Designing a minibinder against a cyanobacterial DUF433 protein

The target is a DUF433 domain-containing protein from Cyanophyceae, possibly one domain of a longer chain.

Target sequence: MSRTQVSTEHISINPEIRFGKPCITGTRIAVIDIVNCYLNLSESLEDIAKDYNLSLASVHAAMAYYYDHREELEIRRAEGEAFAQDFAKNNPSLLQEKLRNLKGE

The site combines a hydrophobic, mostly helical stretch, including Phe83, Phe87 and Leu95, with loops carrying Arg18, Lys21 and Arg28 and a patch around Leu41 and Tyr52.

The starting binder has 78 residues: MSEKLTAEEILEELLEVVEKALEQYPEDDEKVWDVIDYFLKQVEEELPDVFKEFYKYVARFSNMPAYEVVEEIKELLQ

Predicted structure:
């Protein structure tokens, strides 16, 4: 007896794209990018799909993937952030100075 | 009385940051994108109203390698 396999290829991992970050299939848009829009920016999934030119199914799949792999994805994001913070420290920009001035600290 | 950064000013700063990152990591697109993501996070956290206006560019950039983001910003600033 053979099982019918249901395609779930909304999310792909390709080492040549975003260094293997999980992305929406056929794009460079990472799962964590969608998650940020939904959880941090409070964008509706419909608006995210429209703005990113993605199917609503793919956007929902990104959220499902995130909840199934949350710890791994947050660790990878934190590693990238640590690198970028160090880069910013060694390569100062006017934005960083302007943001520091706006905080008044 | 206006301490607001404009979307154009943010694009100019992003261009400079991405070009610096590409100069130092020309073959590591993900490191350059880590830098871009951090820049955008700072704008989002510190300037949320401006970020909402800027967000349509962010969505478009997200599907590009970093060198294409540079070219796109240059076209937007013309």
């Amino acid at each position: 007896m053979s099982r019918t396999q249901v395609s779930t290829e909304h999310i792909s991992i390709n080492p040549e794209i975003r260094f293997g970050k999980p992305c929406i299939t056929g794009t460079r848009i990472a799962v964590i990018d969608i998650v940020n829009c939904y959880l941090n920016l409070s964008e509706s999934l419909e608006d995210i799909a429209k703005d990113y030119n993605l199917s609503l199914a793919s956007v929902h799949a990104a959220m499902a993937y995130y909840y199934d792999h949350r710890e791994e994805l947050e660790i990878r994001r934190a590693e990238g952030e640590a690198f970028a913070q160090d880069f910013a420290k060694n390569n100062p920009s006017l934005l960083q100075e302007k943001l520091r001035n706006l905080k008044g600290e | 009385m206006s301490e607001k950064l404009t979307a154009e000013e943010i694009l100019e700063e992003l261009l400079e940051v991405v070009e610096k990152a590409l100069e130092q990591y020309p073959e590591d697109d993900e490191k350059v994108w880590d830098v871009i993501d951090y820049f955008l996070k700072q704008v989002e956290e510190e300037l949320p109203d401006v970020f909402k206006e800027f967000y349509k560019y962010v969505a478009r950039f997200s599907n590009m390698p970093a060198y294409e983001v540079v070219e796109e910003i240059k076209e937007l600033l013309q």

All structures and effects here are computed rather than measured, with each effect resting on how a structure prediction model rates the interface. Each variant is built on and compared with the best design so far. Replaced residues are always the binder's, and the partners they touch are the target's.

What happens with methionine in place of Glu13, leucine in place of Glu44 and glutamine in place of Pro65? Glu13 lies against the target's Leu94 and Leu95, Glu44 against Leu41, and Pro65 against Arg28. The predicted effect is negative. All these contacts survive and Met13 adds Lys98, so the cause is unclear, though the binder's Tyr55 does leave Tyr52.

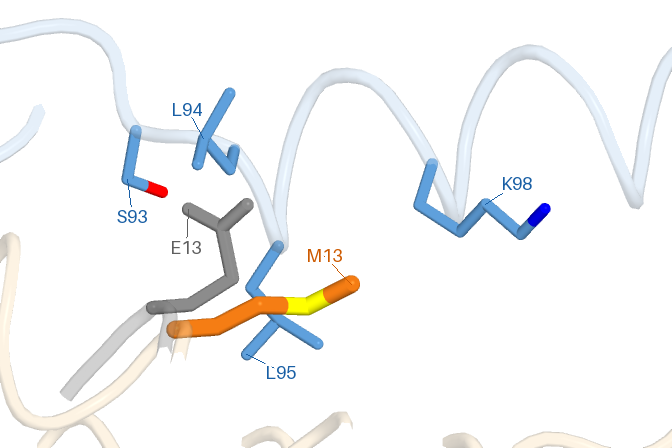
Methionine in place of Glu13 near the target's Leu94, Leu95 and Lys98, with the old side chain gray, the new one orange and target residues blue. Throughout, dashed lines are the polar contacts of just the one model drawn; the text follows the consensus of the predictions, so the two can differ.

How about methionine in place of Leu5, isoleucine in place of Val35 and threonine in place of Pro65? Leu5, near the N-terminus, touches Lys98. Val35, in helix 2, meets Phe83, Ala84 and Phe87, and Pro65 meets Arg28. Predicted affinity increases, and all three replacements carry forward. Met5 additionally reaches Leu95 and Leu102, while Ile35 and Thr65 keep the same partners. Fuller hydrophobic packing is a plausible reason, though no single replacement can be credited.

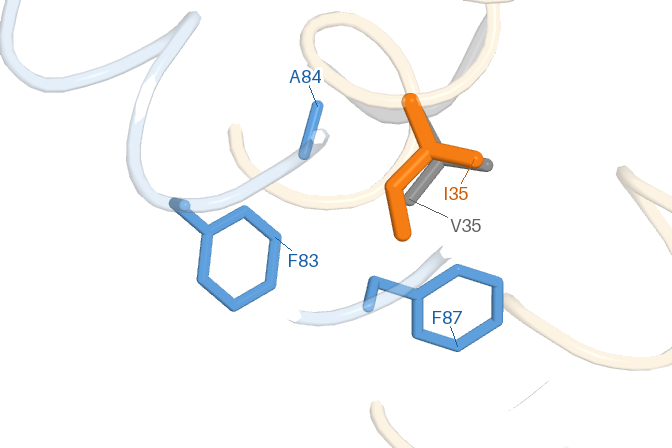
Isoleucine in place of Val35, beside the target's Phe83, Ala84 and Phe87.

What comes of histidine in place of Tyr25, methionine in place of Lys31 and valine in place of Ile35? All three old residues touch the target's Phe83, and Tyr25 and Ile35 also touch Phe87. The variant is predicted to be strongly deleterious. His25 loses Phe87 and Val35 offers one carbon fewer, which probably leaves the two phenylalanines less well covered.

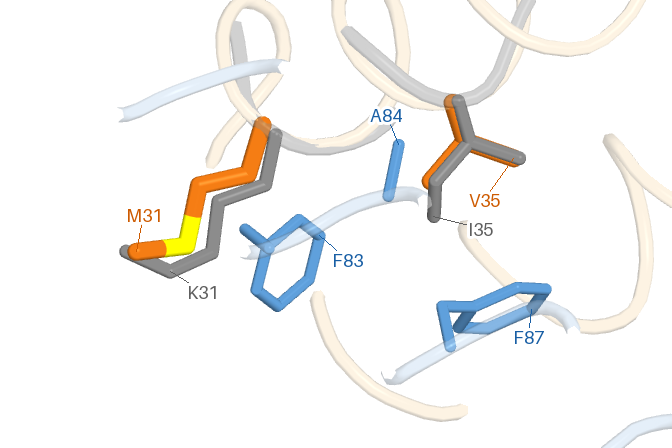
Valine in place of Ile35 and methionine in place of Lys31, with the target's Phe83, Ala84 and Phe87.

What about tryptophan in place of Lys4, leucine in place of Phe39 and glutamate in place of Thr65? Lys4 grazes Leu102, Phe39 rests on Leu95, and Thr65 on Arg28. Predicted affinity decreases. Trp4 finds no lasting partner, Leu39 trades Leu95 for Gln96, and Glu65 forms no salt bridge with Arg28. The binder's Glu46 also loses its salt bridge to Lys103, suggesting a looser hold on the target's C-terminal helix.

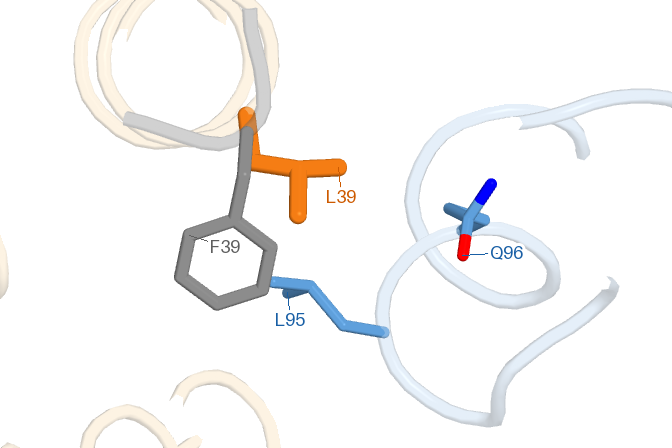
Leucine in place of Phe39, near the target's Leu95 and Gln96.

How does helix 2 respond to proline in place of Asp34, tryptophan in place of Tyr38 and aspartate in place of Glu44? Asp34 pairs with Lys21 and touches Gly80, Tyr38 covers Ala84, Gln85 and Ala88, and Glu44 meets Leu41. The predicted effect is sharply negative. Trp38 adds Leu95 and Leu99, but Pro34 gives up the salt bridge and, lacking a backbone NH, probably strains the helix.

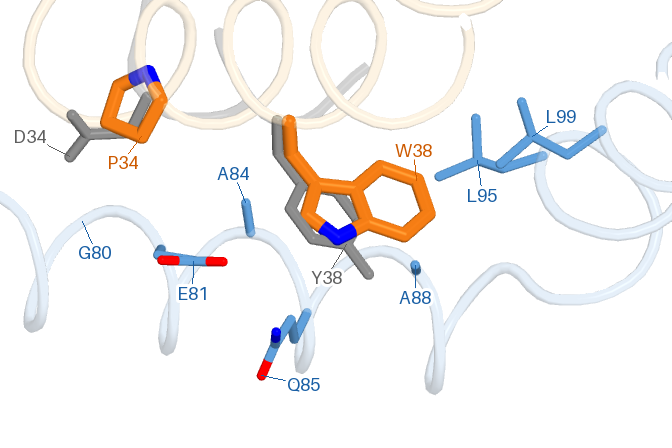
Tryptophan in place of Tyr38 and proline in place of Asp34, with the target's Gly80, Ala84, Leu95 and Leu99.

What follows from glycine in place of Glu13, asparagine in place of Phe51 and phenylalanine in place of Tyr55? Glu13 packs against Leu94 and Leu95 and hydrogen-bonds to the latter's backbone. In helix 3, Phe51 and Tyr55 share Leu41, with Tyr55 also meeting Cys37 and Asp51. This is predicted to be harmful. Gly13 and Asn51 hardly reach the target and Phe55 leaves Leu41, so lost leucine packing is the likely cost.

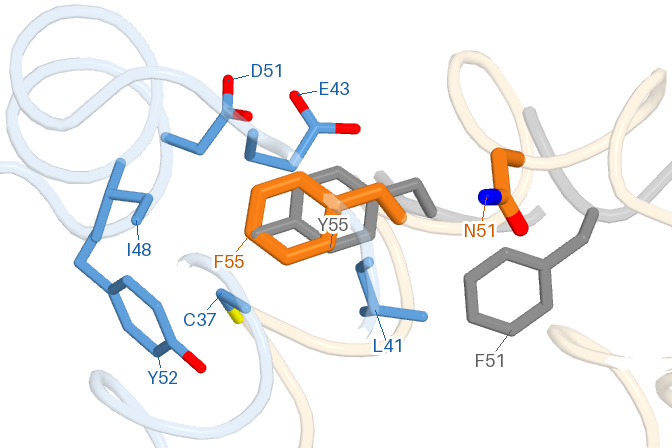
Phenylalanine in place of Tyr55 and asparagine in place of Phe51, near the target's Cys37, Leu41 and Asp51.

What is the effect of serine in place of Ala21, aspartate in place of Glu30 and leucine in place of Thr65? Ala21 sits on Phe87 and Thr65 on Arg28. Glu30 lies along Arg18, Phe19 and Lys21, forming salt bridges with both basic residues. Predicted affinity decreases steeply. Asp30 keeps both bridges but no longer packs against Lys21, and polar Ser21 only brushes Phe87. The loss may therefore lie in packing more than charge.

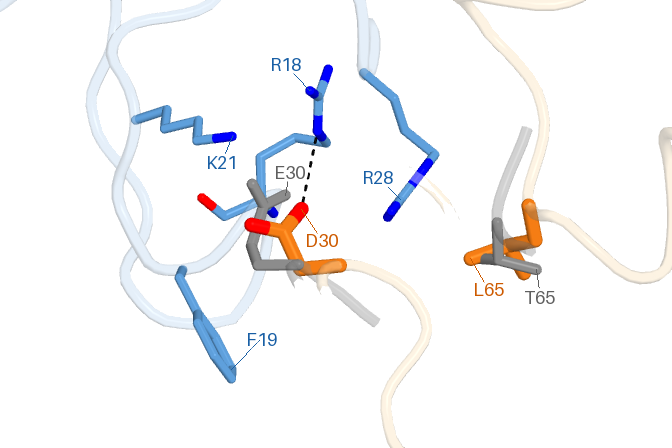
Aspartate in place of Glu30 and leucine in place of Thr65, with the target's Arg18, Phe19, Lys21 and Arg28.

And leucine in place of Met5, glutamate in place of Gln24 and alanine in place of Met64? Met5 spans Leu95, Lys98 and Leu102. Gln24 hydrogen-bonds to Asn91, as Met64's backbone does to Arg28. The variant is predicted to be very harmful. Both hydrogen bonds vanish, Leu5 retains only Lys98, and helix 3 sheds contacts, so the damage is probably spread out.

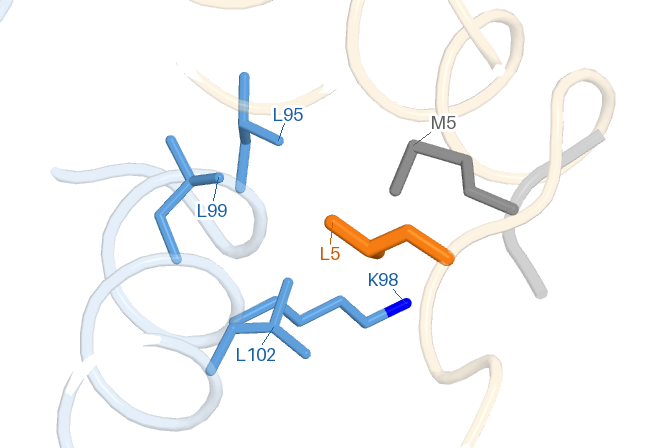
Leucine in place of Met5, near the target's Leu95, Lys98 and Leu102.

What do arginine in place of Glu3, glutamate in place of Lys31 and proline in place of Gln42 do? Lys31 leans on Phe83, while Glu3 only skims Leu102 and Glu105, and Gln42 skims Leu99. The predicted effect is negative. Pro42 settles against Leu99, but the binder's Glu46 loses both Leu99 and its bridge to Lys103, perhaps because proline distorts helix 2.

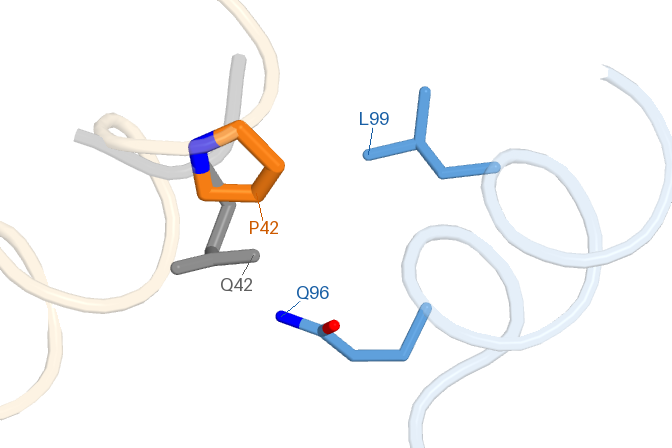
Proline in place of Gln42, near the target's Gln96 and Leu99.

How does tyrosine fare in place of Glu13, Glu30 and Met64 together? These touch the Leu94 and Leu95 pair, the loop from Arg18 to Lys21, and Arg28, respectively. Predicted affinity decreases greatly. Tyr13 adds Lys98 and Tyr64 preserves the backbone hydrogen bond, but Tyr30 holds only Phe19. Its two lost salt bridges are the likeliest explanation.

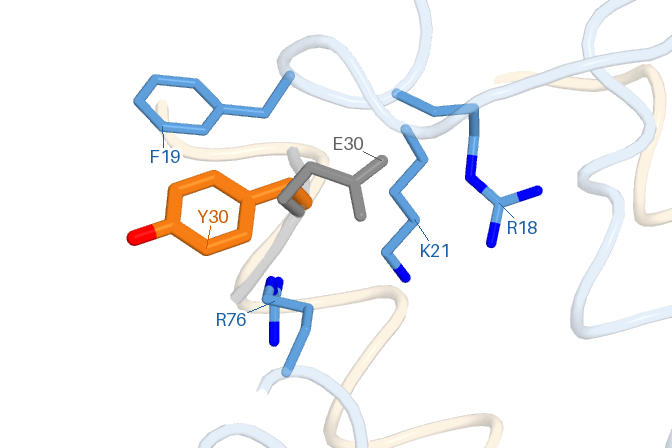
Tyrosine in place of Glu30, with the target's Arg18, Phe19 and Lys21.

What happens with arginine in place of Met5, tryptophan in place of Tyr25 and leucine in place of Asp34? Met5 lies on the target's C-terminal helix, Tyr25 on both Phe83 and Phe87, and Asp34 pairs with Lys21. The variant is predicted to be deleterious. Trp25 keeps both rings and Leu34 gains Phe83, which apparently cannot offset the missing salt bridge and Arg5's lack of stable contact.

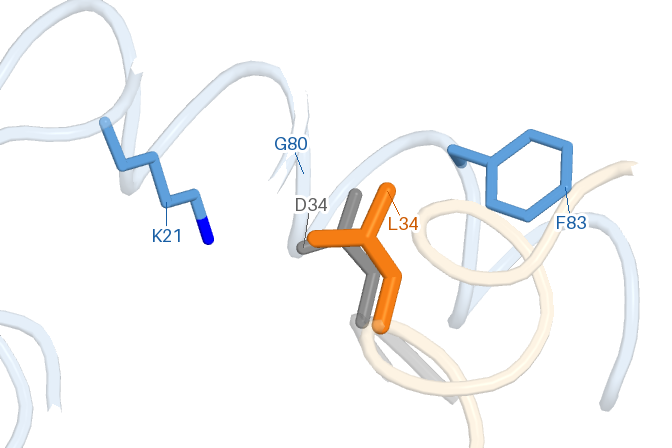
Leucine in place of Asp34, beside the target's Lys21, Gly80 and Phe83.

What about threonine in place of Ile35, histidine in place of Lys41 and isoleucine in place of Leu47? Ile35 sits among Phe83, Ala84 and Phe87, Lys41 pairs with Glu81, and Leu47 touches Leu99. Predicted affinity decreases. Thr35 keeps its neighbors but brings a hydroxyl into a greasy spot. His41 loses Glu81, Ile47 loses Leu99, and the binder's Asp34 lets go of Lys21. Any of these could contribute.

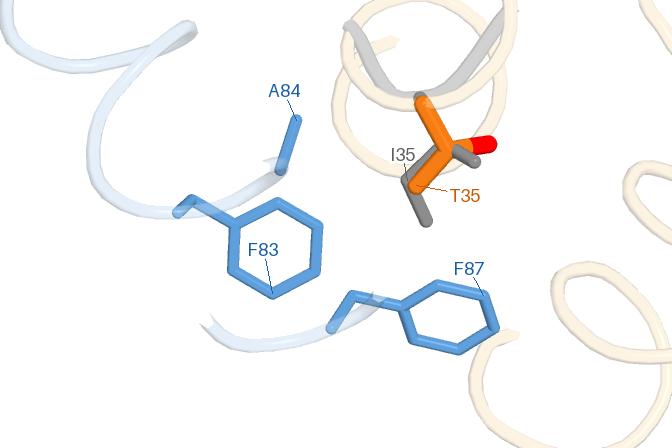
Threonine in place of Ile35, with the target's Phe83, Ala84 and Phe87.

What results from tryptophan in place of Glu30, asparagine in place of Lys41 and leucine in place of Ala59? Glu30 bridges to Arg18 and Lys21, Lys41 to Glu81, and Ala59 nestles against Asp51 and Tyr52. The predicted effect is strongly negative. Leu59 keeps its partners, but neutral Trp30 and Asn41 forfeit the salt bridges, the probable cause.

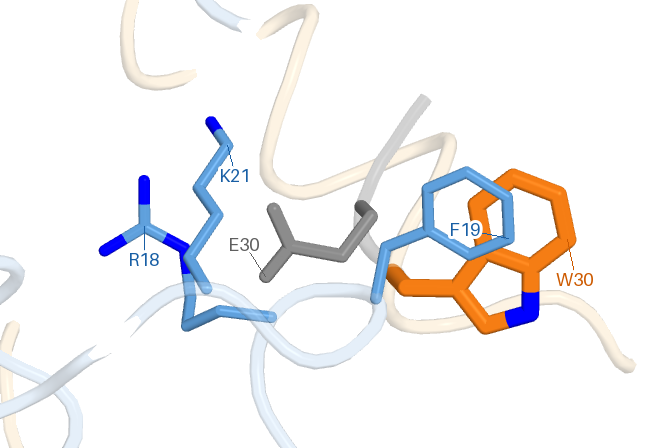
Tryptophan in place of Glu30, near the target's Arg18, Phe19 and Lys21.

How about aspartate in place of Lys20, leucine in place of Phe39 and leucine in place of Asn63? Lys20 lies across Phe87 and Asn91, and Phe39 on Leu95. Asn63 fits against Thr27 and Ile29 while hydrogen-bonding to Arg28's backbone. This is predicted to be highly deleterious. Leu39 keeps Leu95, but Asp20 scarcely reaches its partners, Leu63 disengages, and the binder's Glu30 loses both bridges. Asn63 may help position the binder against the target's loops.

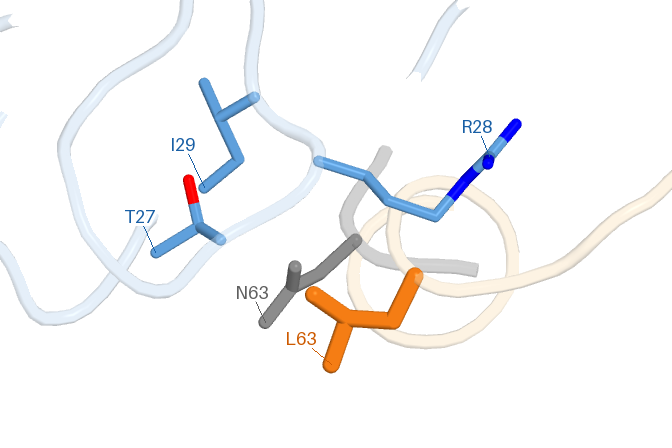
Leucine in place of Asn63, with the target's Thr27, Arg28 and Ile29.

What comes of glutamine in place of Glu30, methionine in place of Leu47 and tryptophan in place of Ala59? The old residues meet the Arg18 loop, Leu99, and Asp51 with Tyr52, respectively. Predicted affinity decreases markedly. Gln30 has glutamate's shape without its charge and makes neither salt bridge. Met47 shifts to Leu102, and Trp59 swaps Asp51 for Cys37. Both lost charge and excess bulk may matter.

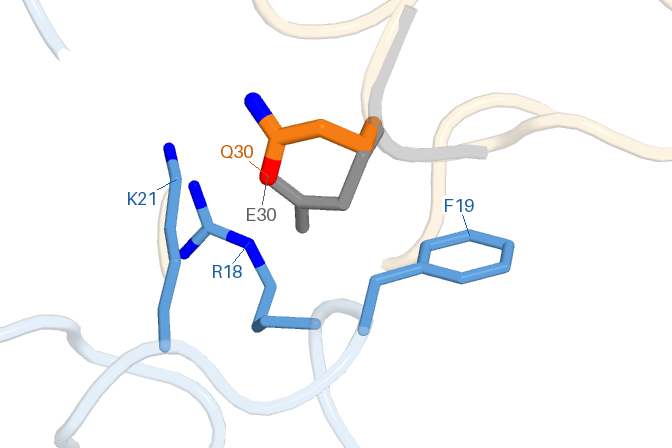
Glutamine in place of Glu30, beside the target's Arg18, Phe19 and Lys21.

What do tyrosine in place of Lys20, glycine in place of Glu44 and arginine in place of Asn63 bring? Lys20 touches Phe87 and Asn91, Glu44 touches Leu41, and Asn63 bonds to Arg28's backbone. The variant is predicted to be very harmful. Tyr20 gains a hydrogen bond to Asn91 as the binder's Gln24 loses one, and Gly44 disengages. Arg63 bonds to Tyr52's backbone instead, and the binder's Glu30 loses Arg18, again suggesting that Asn63 steadies this region.

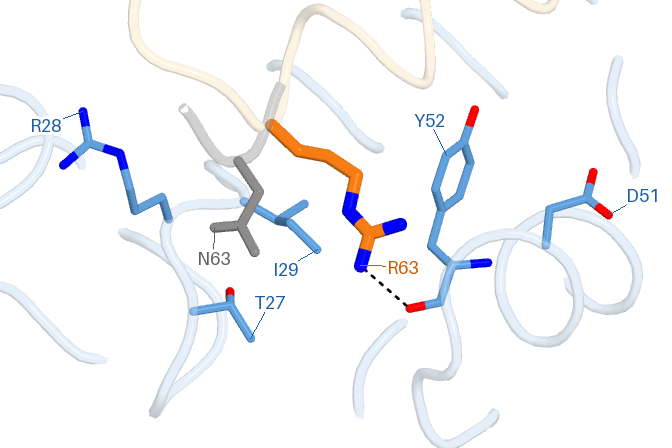
Arginine in place of Asn63, with the target's Arg28, Ile29 and Tyr52.

What follows from glutamate in place of both Asp34 and Lys41, with tryptophan in place of Tyr55? Asp34 pairs with Lys21, Lys41 with Glu81, and Tyr55 contacts Cys37, Leu41 and Asp51. The predicted effect is heavily negative. Glu34 keeps its bridge and Trp55 hydrogen-bonds to Glu43, but Glu41 now faces the target's Glu81, probably turning attraction into repulsion.

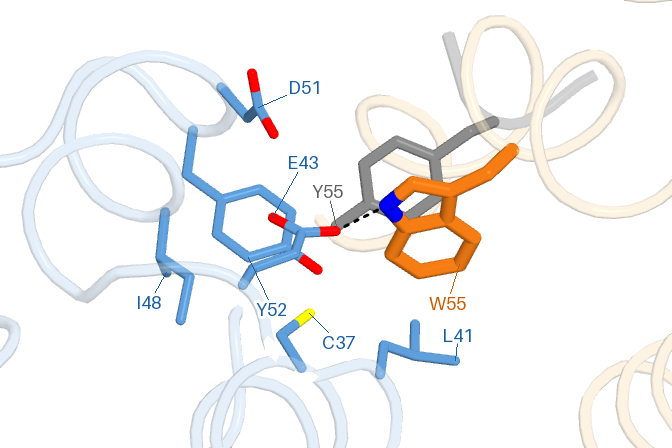
Tryptophan in place of Tyr55, near the target's Cys37, Leu41 and Glu43.

How do valine in place of Ala59, lysine in place of Ser62 and isoleucine in place of Leu76 fare? Ala59 touches Asp51 and Tyr52, Ser62 touches Tyr52, and Leu76 has no stable partner. The variant is predicted to be beneficial and becomes the best design so far. Lys62 keeps Tyr52 and adds a salt bridge to Asp33, while the binder's Tyr55 trades Cys37 and Asp51 for a hydrogen bond to Glu43. The new charge pair and a snugger Val59 are plausible contributors.

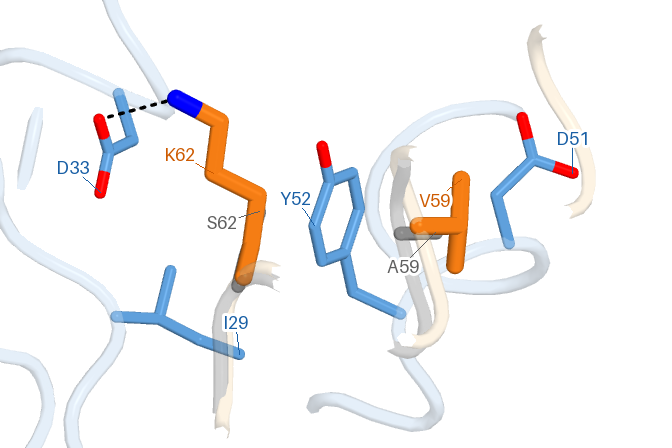
Lysine in place of Ser62 and valine in place of Ala59, with the target's Asp33, Asp51 and Tyr52.

What about serine in place of Lys20, glutamine in place of Trp33 and histidine in place of Asp34? Lys20 covers Phe87 and Asn91, Trp33 grazes Arg18, and Asp34 pairs with Lys21. Predicted affinity decreases. Ser20 touches only Leu94, Gln33 stays marginal, and His34 keeps only Gly80. Lost packing and the broken salt bridge are likely reasons.

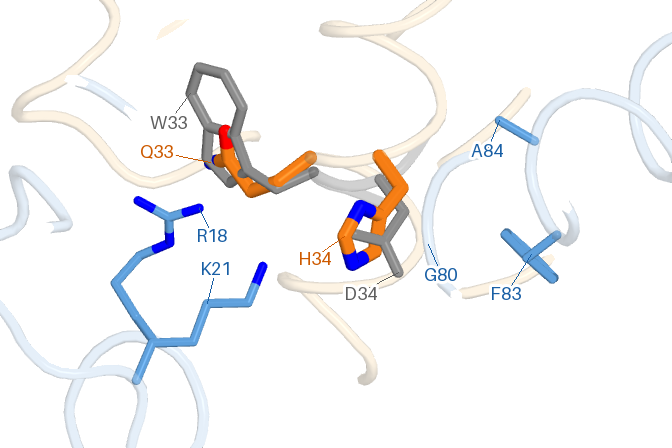
Histidine in place of Asp34 and glutamine in place of Trp33, near the target's Arg18, Lys21 and Gly80.

The best design overall carries Met5, Ile35, Val59, Lys62, Thr65 and Ile76. Its interface is confidently modelled, and its predicted affinity is far above that of the start.

Final sequence: MSEKMTAEEILEELLEVVEKALEQYPEDDEKVWDIIDYFLKQVEEELPDVFKEFYKYVVRFKNMTAYEVVEEIKEILQ

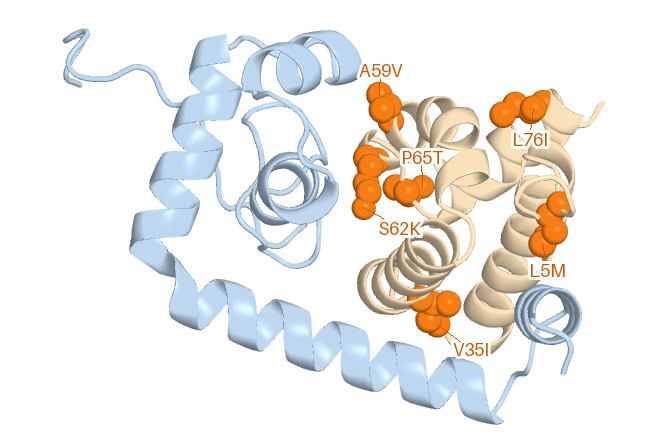
The final complex, with the target pale blue, the binder pale orange and side chains that differ from the start as orange spheres.

Because replacements always come in groups, lessons about single positions are inferences. The predictions favor hydrophobic cover along the target's helices: binder Ile35 and an aromatic residue at 25 over Phe83 and Phe87, the long Lys20 beside Phe87, Tyr38 over Ala84, and Met5 and Phe39 at Leu95. In helix 3, they favor Phe51 and Tyr55 against Leu41, and a compact residue such as valine at 59.

Around that packing, they favor matched charges: binder Glu30 for Arg18 and Lys21, Asp34 for Lys21, Lys41 for Glu81, Glu46 for Lys103 and Lys62 for Asp33, with Asn63 bonding to Arg28's backbone. They disfavor proline within helix 2, an acid facing Glu81, small polar residues at the hydrophobic contacts, and giving up a salt bridge for extra bulk.